# Side-chain swaps in a minibinder against a Nitrospira FPG-type domain-containing protein

A tryptophan in a loop, lying beside a strand rich in aromatic residues, marked the modelled binding site on the target, an FPG-type domain-containing protein from Nitrospira sp. All structures and effects on binding described here came from computation, and none from experiment.

Target sequence, possibly one domain of the protein: MKALVSQFHAIDITQLNRGGWLHPSTTYDWVWRTSKGAHVVTVTIAVRESALELSFPMESTRVLQRVSLAYSAGPHGGKRPWFTCPQCQRRVGVLYHIPSRPFFCRRCYSLAYPSQYHPRDRSYGRQHRMI

Starting minibinder, 69 residues: MSERRRRINEKLRRRHLERAERLGLDVGSYILGWNEESDDKATFALYDENGRLLARRRYDKKDLDAIDQ

Backbone model:
């Protein structure tokens, strides 16, 4: 059974764009926590003219992953931003990460959306939807 | 990073996470960012476990000075 997208941390470029997090010369930390508030990982993001530089721990070191940004015409005359997946080079709206793994797209991680894995006989609930 | 940024970061983190706890919000992640070229603008954003925005606050110099007192 494929892992679900909900089991990975997600970076959504539309969310970043609407929040103003794609402006060049911006640097920020994105910090993920457990449900009990314990620290999981800090990803430092530096915005460059046409790319993001993602810094995060991987095993015994800190790595830098560069993710190119691309743009297409938007429906309202603006530009629609995309990540270029570092693995497959496809334009994608979302990159996925778990601690000690790089940021790649859904396809490169072989992730399923929750609607693909809702066994009929299970009780309804978030933990049942992840199976 | 400046000592002022470190003090403000800790106060903002505590303020927002403690408020979220009091309101019963489940915070899955947060962003704390500064403009690289100045100490005068910061933004804090909270997200749930599904990546939905729970809260966002922008801080200008006046706001940050008030936090730092």
């Amino acid at each position: 059974m494929k892992a679900l997208v909900s089991q990975f941390h997600a970076i959504d470029i539309t969310q970043l764009n609407r929040g103003g997090w794609l402006h060049p010369s911006t640097t920020y930390d994105w910090v993920w926590r457990t449900s009990k508030g314990a620290h999981v990982v800090t990803v430092t993001i530096a915005v460059r003219e046409s790319a993001l530089e993602l810094s995060f721990p991987m095993e015994s070191t800190r790595v830098l992953q560069r993710v190119s940004l691309a743009y297409s015409a938007g429906p309202h005359g603006g530009k629609r931003p995309w990540f270029t997946c570092p693995q497959c080079q496809r334009r994608v709206g979302v990159l996925y990460h778990i601690p000690s793994r790089p940021f790649f797209c859904r396809r490169c991680y072989s992730l399923a959306y929750p609607s693909q894995y809702h066994p009929r006989d299970r009780s309804y609930g978030r933990q049942h939807r992840m199976i | 990073m400046s000592e002022r940024r470190r003090r403000i970061n800790e106060k903002l983190r505590r303020r927002h996470l403690e408020r979220a706890e009091r309101l019963g919000l489940d915070v899955g992640s947060y962003i704390l960012g500064w403009n690289e070229e100045s100490d005068d603008k910061a933004t804090f954003a909270l997200y749930d476990e599904n990546g939905r925005l729970l809260a966002r606050r922008r801080y200008d110099k006046k706001d940050l000075d008030a936090i730092d007192q």

That tryptophan was target W21. The binder's first strand paired with the target strand running from S25 to R33 through backbone hydrogen bonds, while its side chains met W21 and other nearby target residues. Each candidate was made from the current lead, initially the starting design, and compared with it.

## 1. Y30L

Binder Y30, in the first strand, shared a backbone hydrogen bond with target V31 and lay against target V31 and R33. Swapping it for leucine was predicted to diminish binding greatly. No reliable pose emerged, suggesting that a hydrophobic side chain alone could not replace the flat ring.

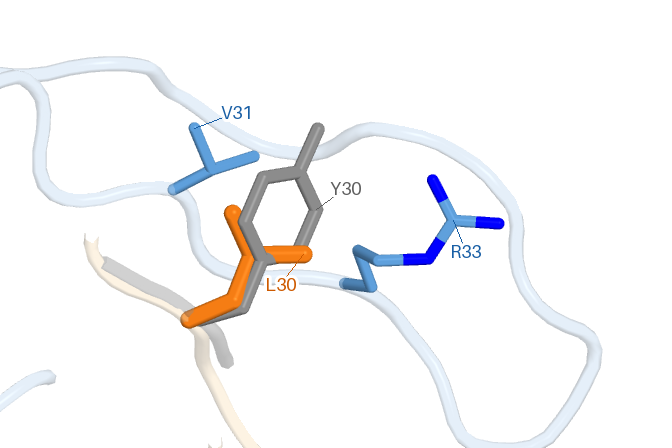
Binder Y30L near target V31 and R33, with the old side chain gray, the new one orange and target residues blue. In every panel, a dashed line is a polar contact in that particular model; the text goes by what most predictions agree on, which may be fewer bonds.

## 2. Y30Q

Glutamine replaced the same tyrosine over target V31 and R33. The predicted effect was strongly negative, and the binder could not be placed with confidence. A flexible amide may have supplied neither the ring's packing surface nor its support for the strand.

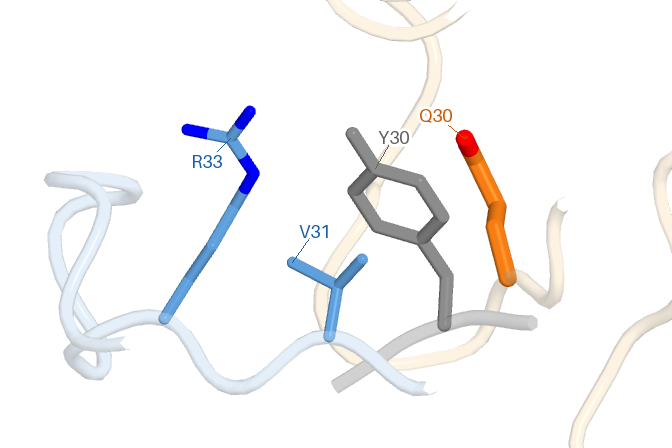
Binder Y30Q beside target V31 and R33.

## 3. L17R

Binder L17, which rested against target R33 from the first helix, became arginine. The modelled interface deteriorated. The new positive charge lay close to target R33, so repulsion had probably replaced useful packing.

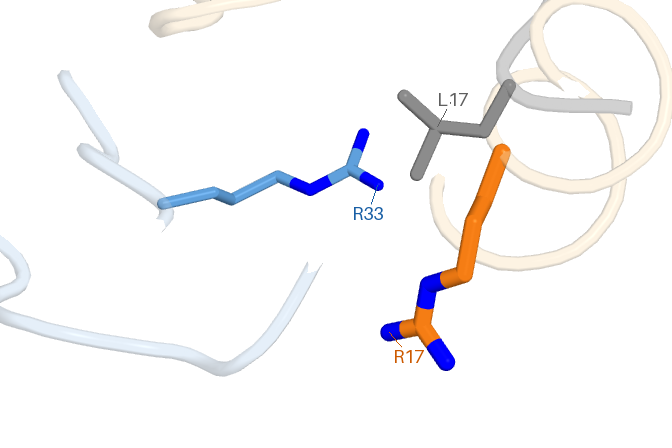
Binder L17R with target R33.

## 4. L32I

In the first strand, binder L32 formed a backbone hydrogen bond with target D29. Its swap to isoleucine was computed to be favorable, and this candidate became the current lead. The backbone bond persisted, and binder Y47 gained a hydrogen bond to target W21. Isoleucine's β-branched shape suits strands and may have steadied the pairing.

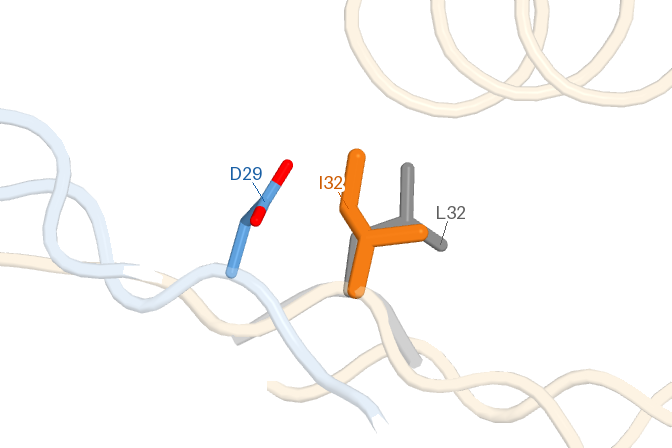
Binder L32I with target D29.

## 5. G28D

Aspartate replaced binder G28, a first-strand residue whose backbone bonded to that of target R33. The swap was predicted to boost binding and was carried forward alongside L32I. No new contact explained the gain. Reduced backbone flexibility, or a longer-range attraction to target R33, could have contributed.

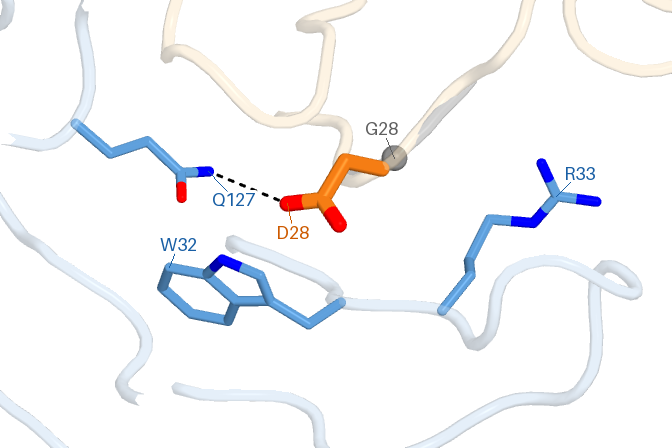
Binder G28D with target W32, R33 and Q127.

## 6. R52E

Binder R52, a loop residue without persistent target contact, had its charge reversed by glutamate. This was predicted to be severely damaging, and the complex had no dependable pose. The contacts did not explain the loss, although an effect on the binder's fold or overall charge was possible.

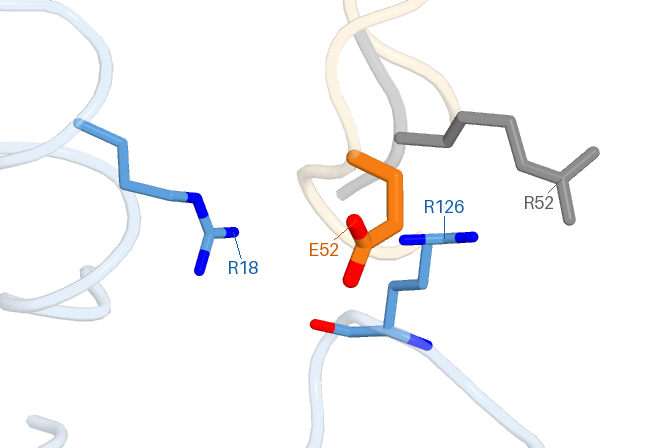
Binder R52E, overlaid on the earlier design's pose, with target R18 and R126.

## 7. I32E

Glutamate took the place of binder I32, the backbone partner of target D29. The predicted effect was negative. The backbone hydrogen bond survived, but the new carboxylate sat near that of target D29, and the two probably repelled each other.

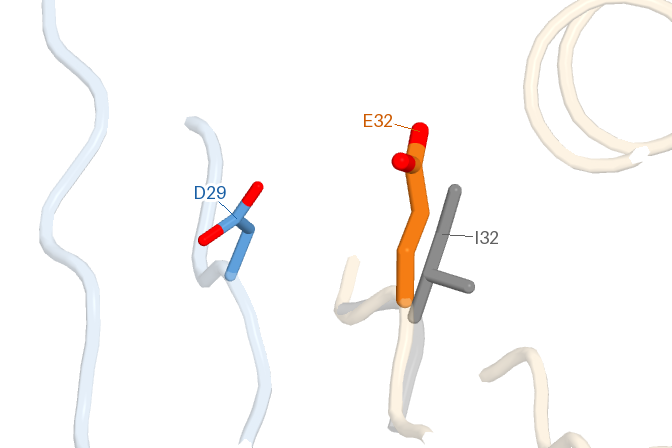
Binder I32E beside target D29.

## 8. I32F

Binder I32, paired with target D29, was next swapped for phenylalanine. The modelled interface deteriorated sharply, leaving the binder's placement uncertain. Since both leucine and isoleucine had been accommodated, the ring's size or shape was the likely difficulty.

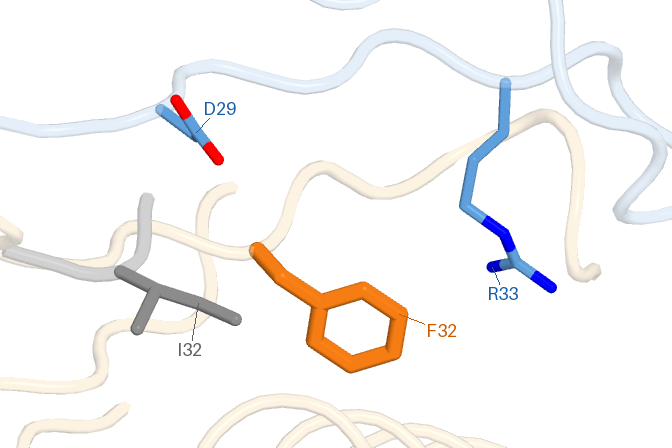
Binder I32F, superimposed on the earlier design's pose, with target D29 and R33.

## 9. I31L/R56E

This candidate put leucine at binder I31, which nestled against target W21, Y28 and W30 from the first strand, and glutamate at binder R56, which grazed target R18 and G19 from the third. The pair was computed to be highly unfavorable.

The binder adopted a different pose. Its L31 now met target W32, while its E56 packed against and hydrogen-bonded to target Q15 and formed a salt bridge with target R18. These contacts apparently did not make up for the original aromatic packing, but the effects of the two swaps could not be separated here.

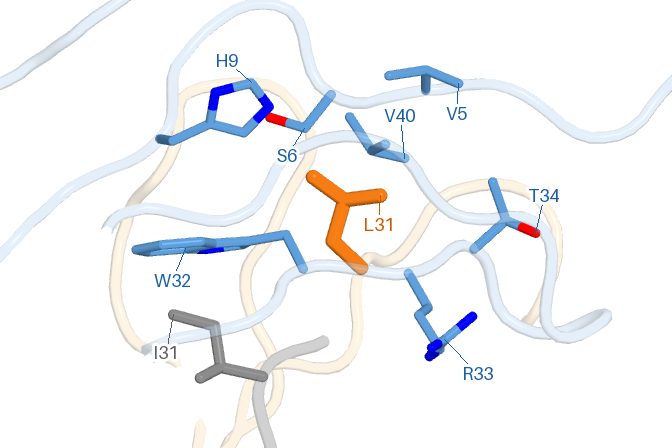
Binder I31L, with the old binder laid onto the new pose, among target residues including H9, W32 and R33.

## 10. Y30G

Glycine removed the side chain of binder Y30, which had covered target V31 and R33. The swap was predicted to diminish binding greatly, and no trustworthy pose was found. Lost packing and a more flexible strand were both plausible causes. Together with the leucine and glutamine results, this pointed to a need for the ring.

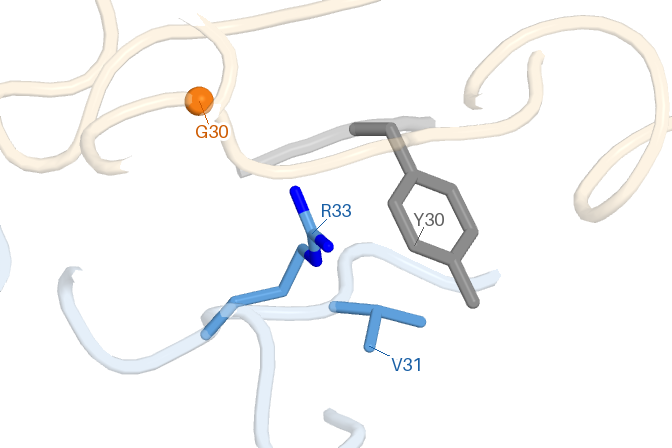
Binder Y30G, overlaid on the earlier design's pose, with target V31 and R33.

## 11. D28E

Binder D28, bonded through its backbone to target R33, was lengthened to glutamate. The swap was predicted to be tolerated, with no clear gain, so the current lead kept aspartate. Binder E28 retained the backbone bond and added packing against target W32. Side-chain length seemed to matter little between these two acids.

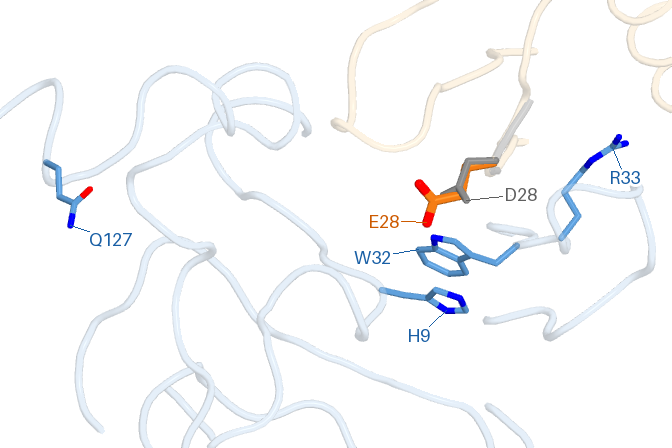
Binder D28E with target H9, W32, R33 and Q127.

## 12. I32N

Asparagine replaced binder I32 across from its backbone partner, target D29. The predicted effect was strongly negative, with no well-defined placement of the binder. Asparagine is polar and generally a poor strand former, so it may have unsettled the pairing. Of the residues tried here, the medium-sized aliphatic ones fared best.

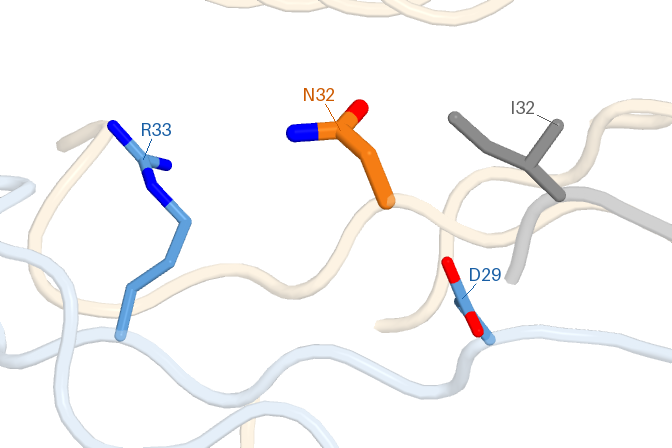
Binder I32N, superimposed on the earlier design's pose, with target D29 and R33.

## 13. N35D/R58Q

Binder N35, which brushed target S25 from the first strand, became aspartate, and binder R58, in marginal contact with target G19 from the third, became glutamine. The modelled interface was essentially unchanged in quality, and neither swap was kept. Binder D35 still grazed target S25, while binder Q58 had no lasting contact. Both positions appeared peripheral.

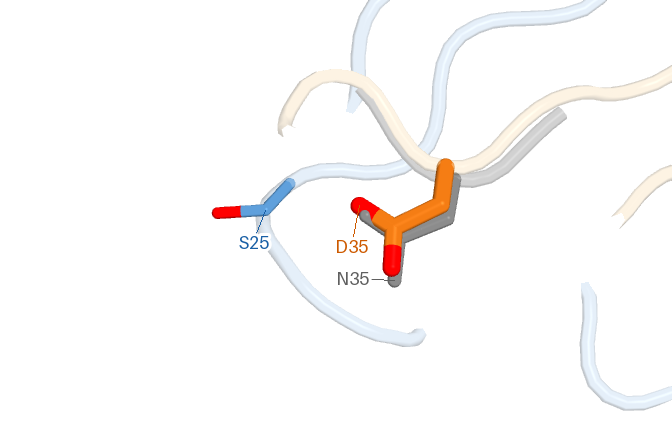
Binder N35D with target S25.

## 14. N9H/V27W

Histidine replaced binder N9, a first-helix residue with no consistent target contact, and tryptophan replaced binder V27, a loop residue whose backbone hydrogen-bonded to target R33. Together they were predicted to be advantageous, and both joined L32I and G28D in the current lead.

Binder H9 formed a hydrogen bond with target D29. Binder W27 lay against target R33, which no longer packed with binder L17 or Y30. An indole offers a broad, electron-rich face that suits arginine, but either new contact, or both, could have produced the gain.

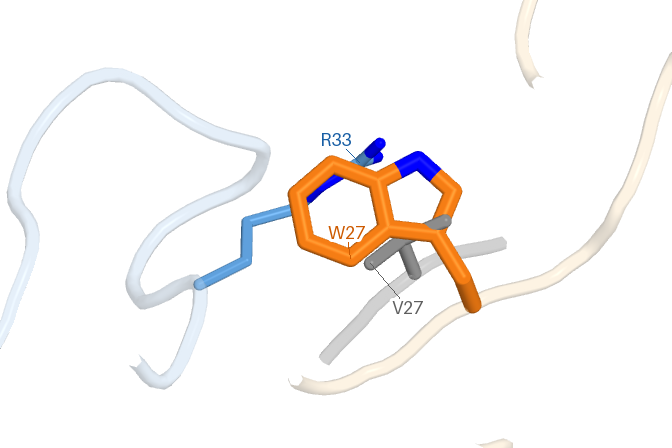
Binder V27W beside target R33.

## 15. T43F

Binder T43, which touched target W21 from the second strand, was enlarged to phenylalanine. The swap was computed to be unfavorable. The ring still met target W21, and binder E36 gained a hydrogen bond to target T27, but the bond between binder H9 and target D29 disappeared. The added bulk may have shifted how the binder sat.

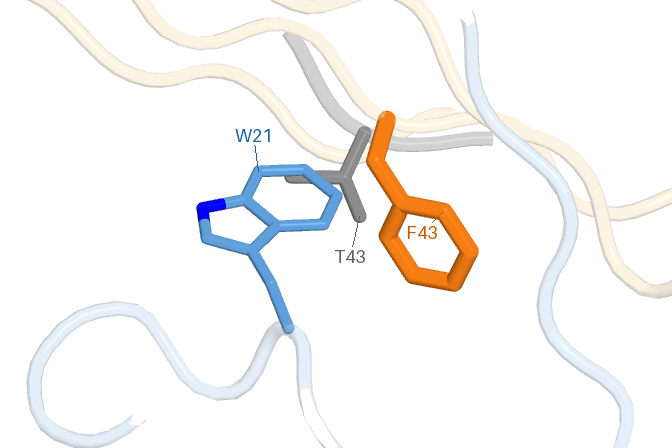
Binder T43F beside target W21.

## 16. S29V/I31R

Valine replaced binder S29, which hydrogen-bonded to target W30 and leaned on target W32, and arginine replaced binder I31 amid target W21, Y28 and W30. These first-strand swaps were predicted to be severely damaging, and no reliable pose remained. Valine lacks serine's hydroxyl, and arginine brought a long, charged side chain to a largely nonpolar patch. Either could have been responsible.

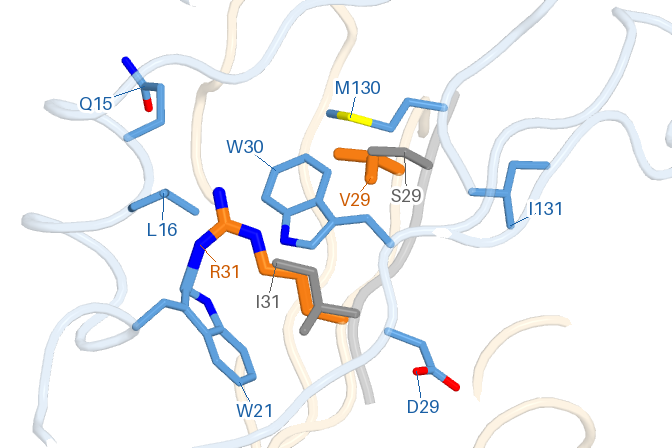
Binder S29V/I31R with target residues including Q15, L16, W21, D29 and W30.

## 17. N35D

Binder N35, still only just reaching target S25, was swapped for aspartate on its own. The predicted effect was neutral, and the current lead was retained. The faint contact persisted, and binder H9 gained packing against target D29. Position 35 probably engaged the target too little for the choice of amide or acid to matter.

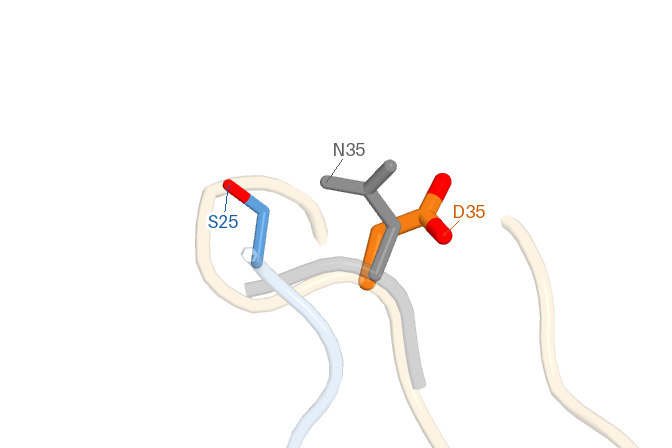
Binder N35D near target S25.

## 18. I31L

Leucine alone replaced binder I31 against target W21, Y28 and W30. The modelled interface deteriorated, though less than with I31L/R56E on an earlier lead. Leucine touched the same aromatic residues, so the contacts did not explain the difference. Isoleucine may have fitted the rings more closely or better supported the strand.

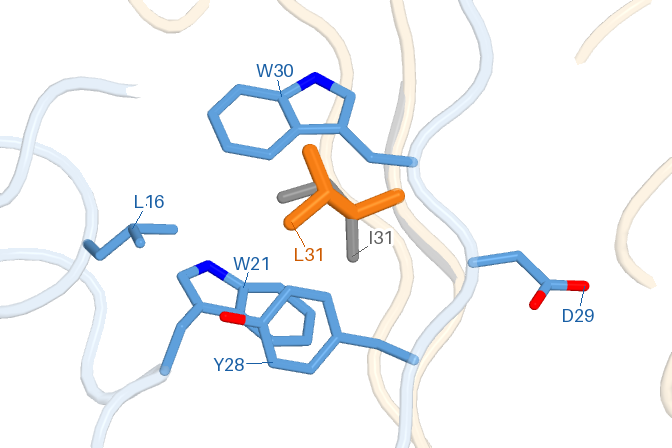
Binder I31L with target L16, W21, Y28, D29 and W30.

## The final design and the target's preferences

The best design was candidate 14, which carried N9H/V27W/G28D/L32I. Its modelled interface was greatly improved over the start and was predicted with confidence.

Final sequence: MSERRRRIHEKLRRRHLERAERLGLDWDSYIIGWNEESDDKATFALYDENGRLLARRRYDKKDLDAIDQ

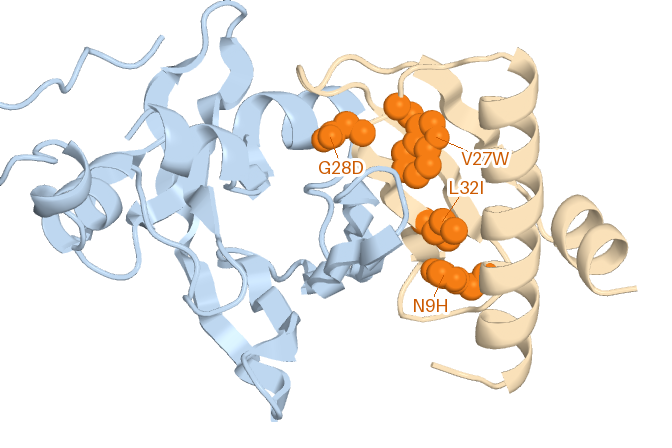
The final complex, with the target pale blue, the binder pale orange and side chains that differ from the start as orange spheres.

The predictions favored a binder that paired with the target's strand, with binder D28, Y30, I32, W34 and E36 bonding backbone to backbone with target R33, V31, D29, T27 and S25, respectively. Along that stretch of the binder, they preferred tyrosine at 30 over target V31, isoleucine at 31 against target W21, Y28 and W30, isoleucine at 32, and an acidic residue over glycine at 28.

Around this core, the predictions favored binder H9 and W27 as a pair, offering a hydrogen bond to target D29 and an aromatic face to target R33. They also preferred threonine to phenylalanine at binder position 43, beside target W21. Other modelled contacts were never tested individually: hydrogen bonds from binder S29 and Y47 to target W30 and W21, and salt bridges from binder E21 and E36 to target R33 and R48, respectively.

The predictions argued against placing like charges near target R33 or D29. On the binder, they also disfavored removing the ring at 30, replacing the isoleucine at 31 even with leucine, putting polar or aromatic residues at 32, and reversing the charge of R52, despite its lack of persistent contact with the target.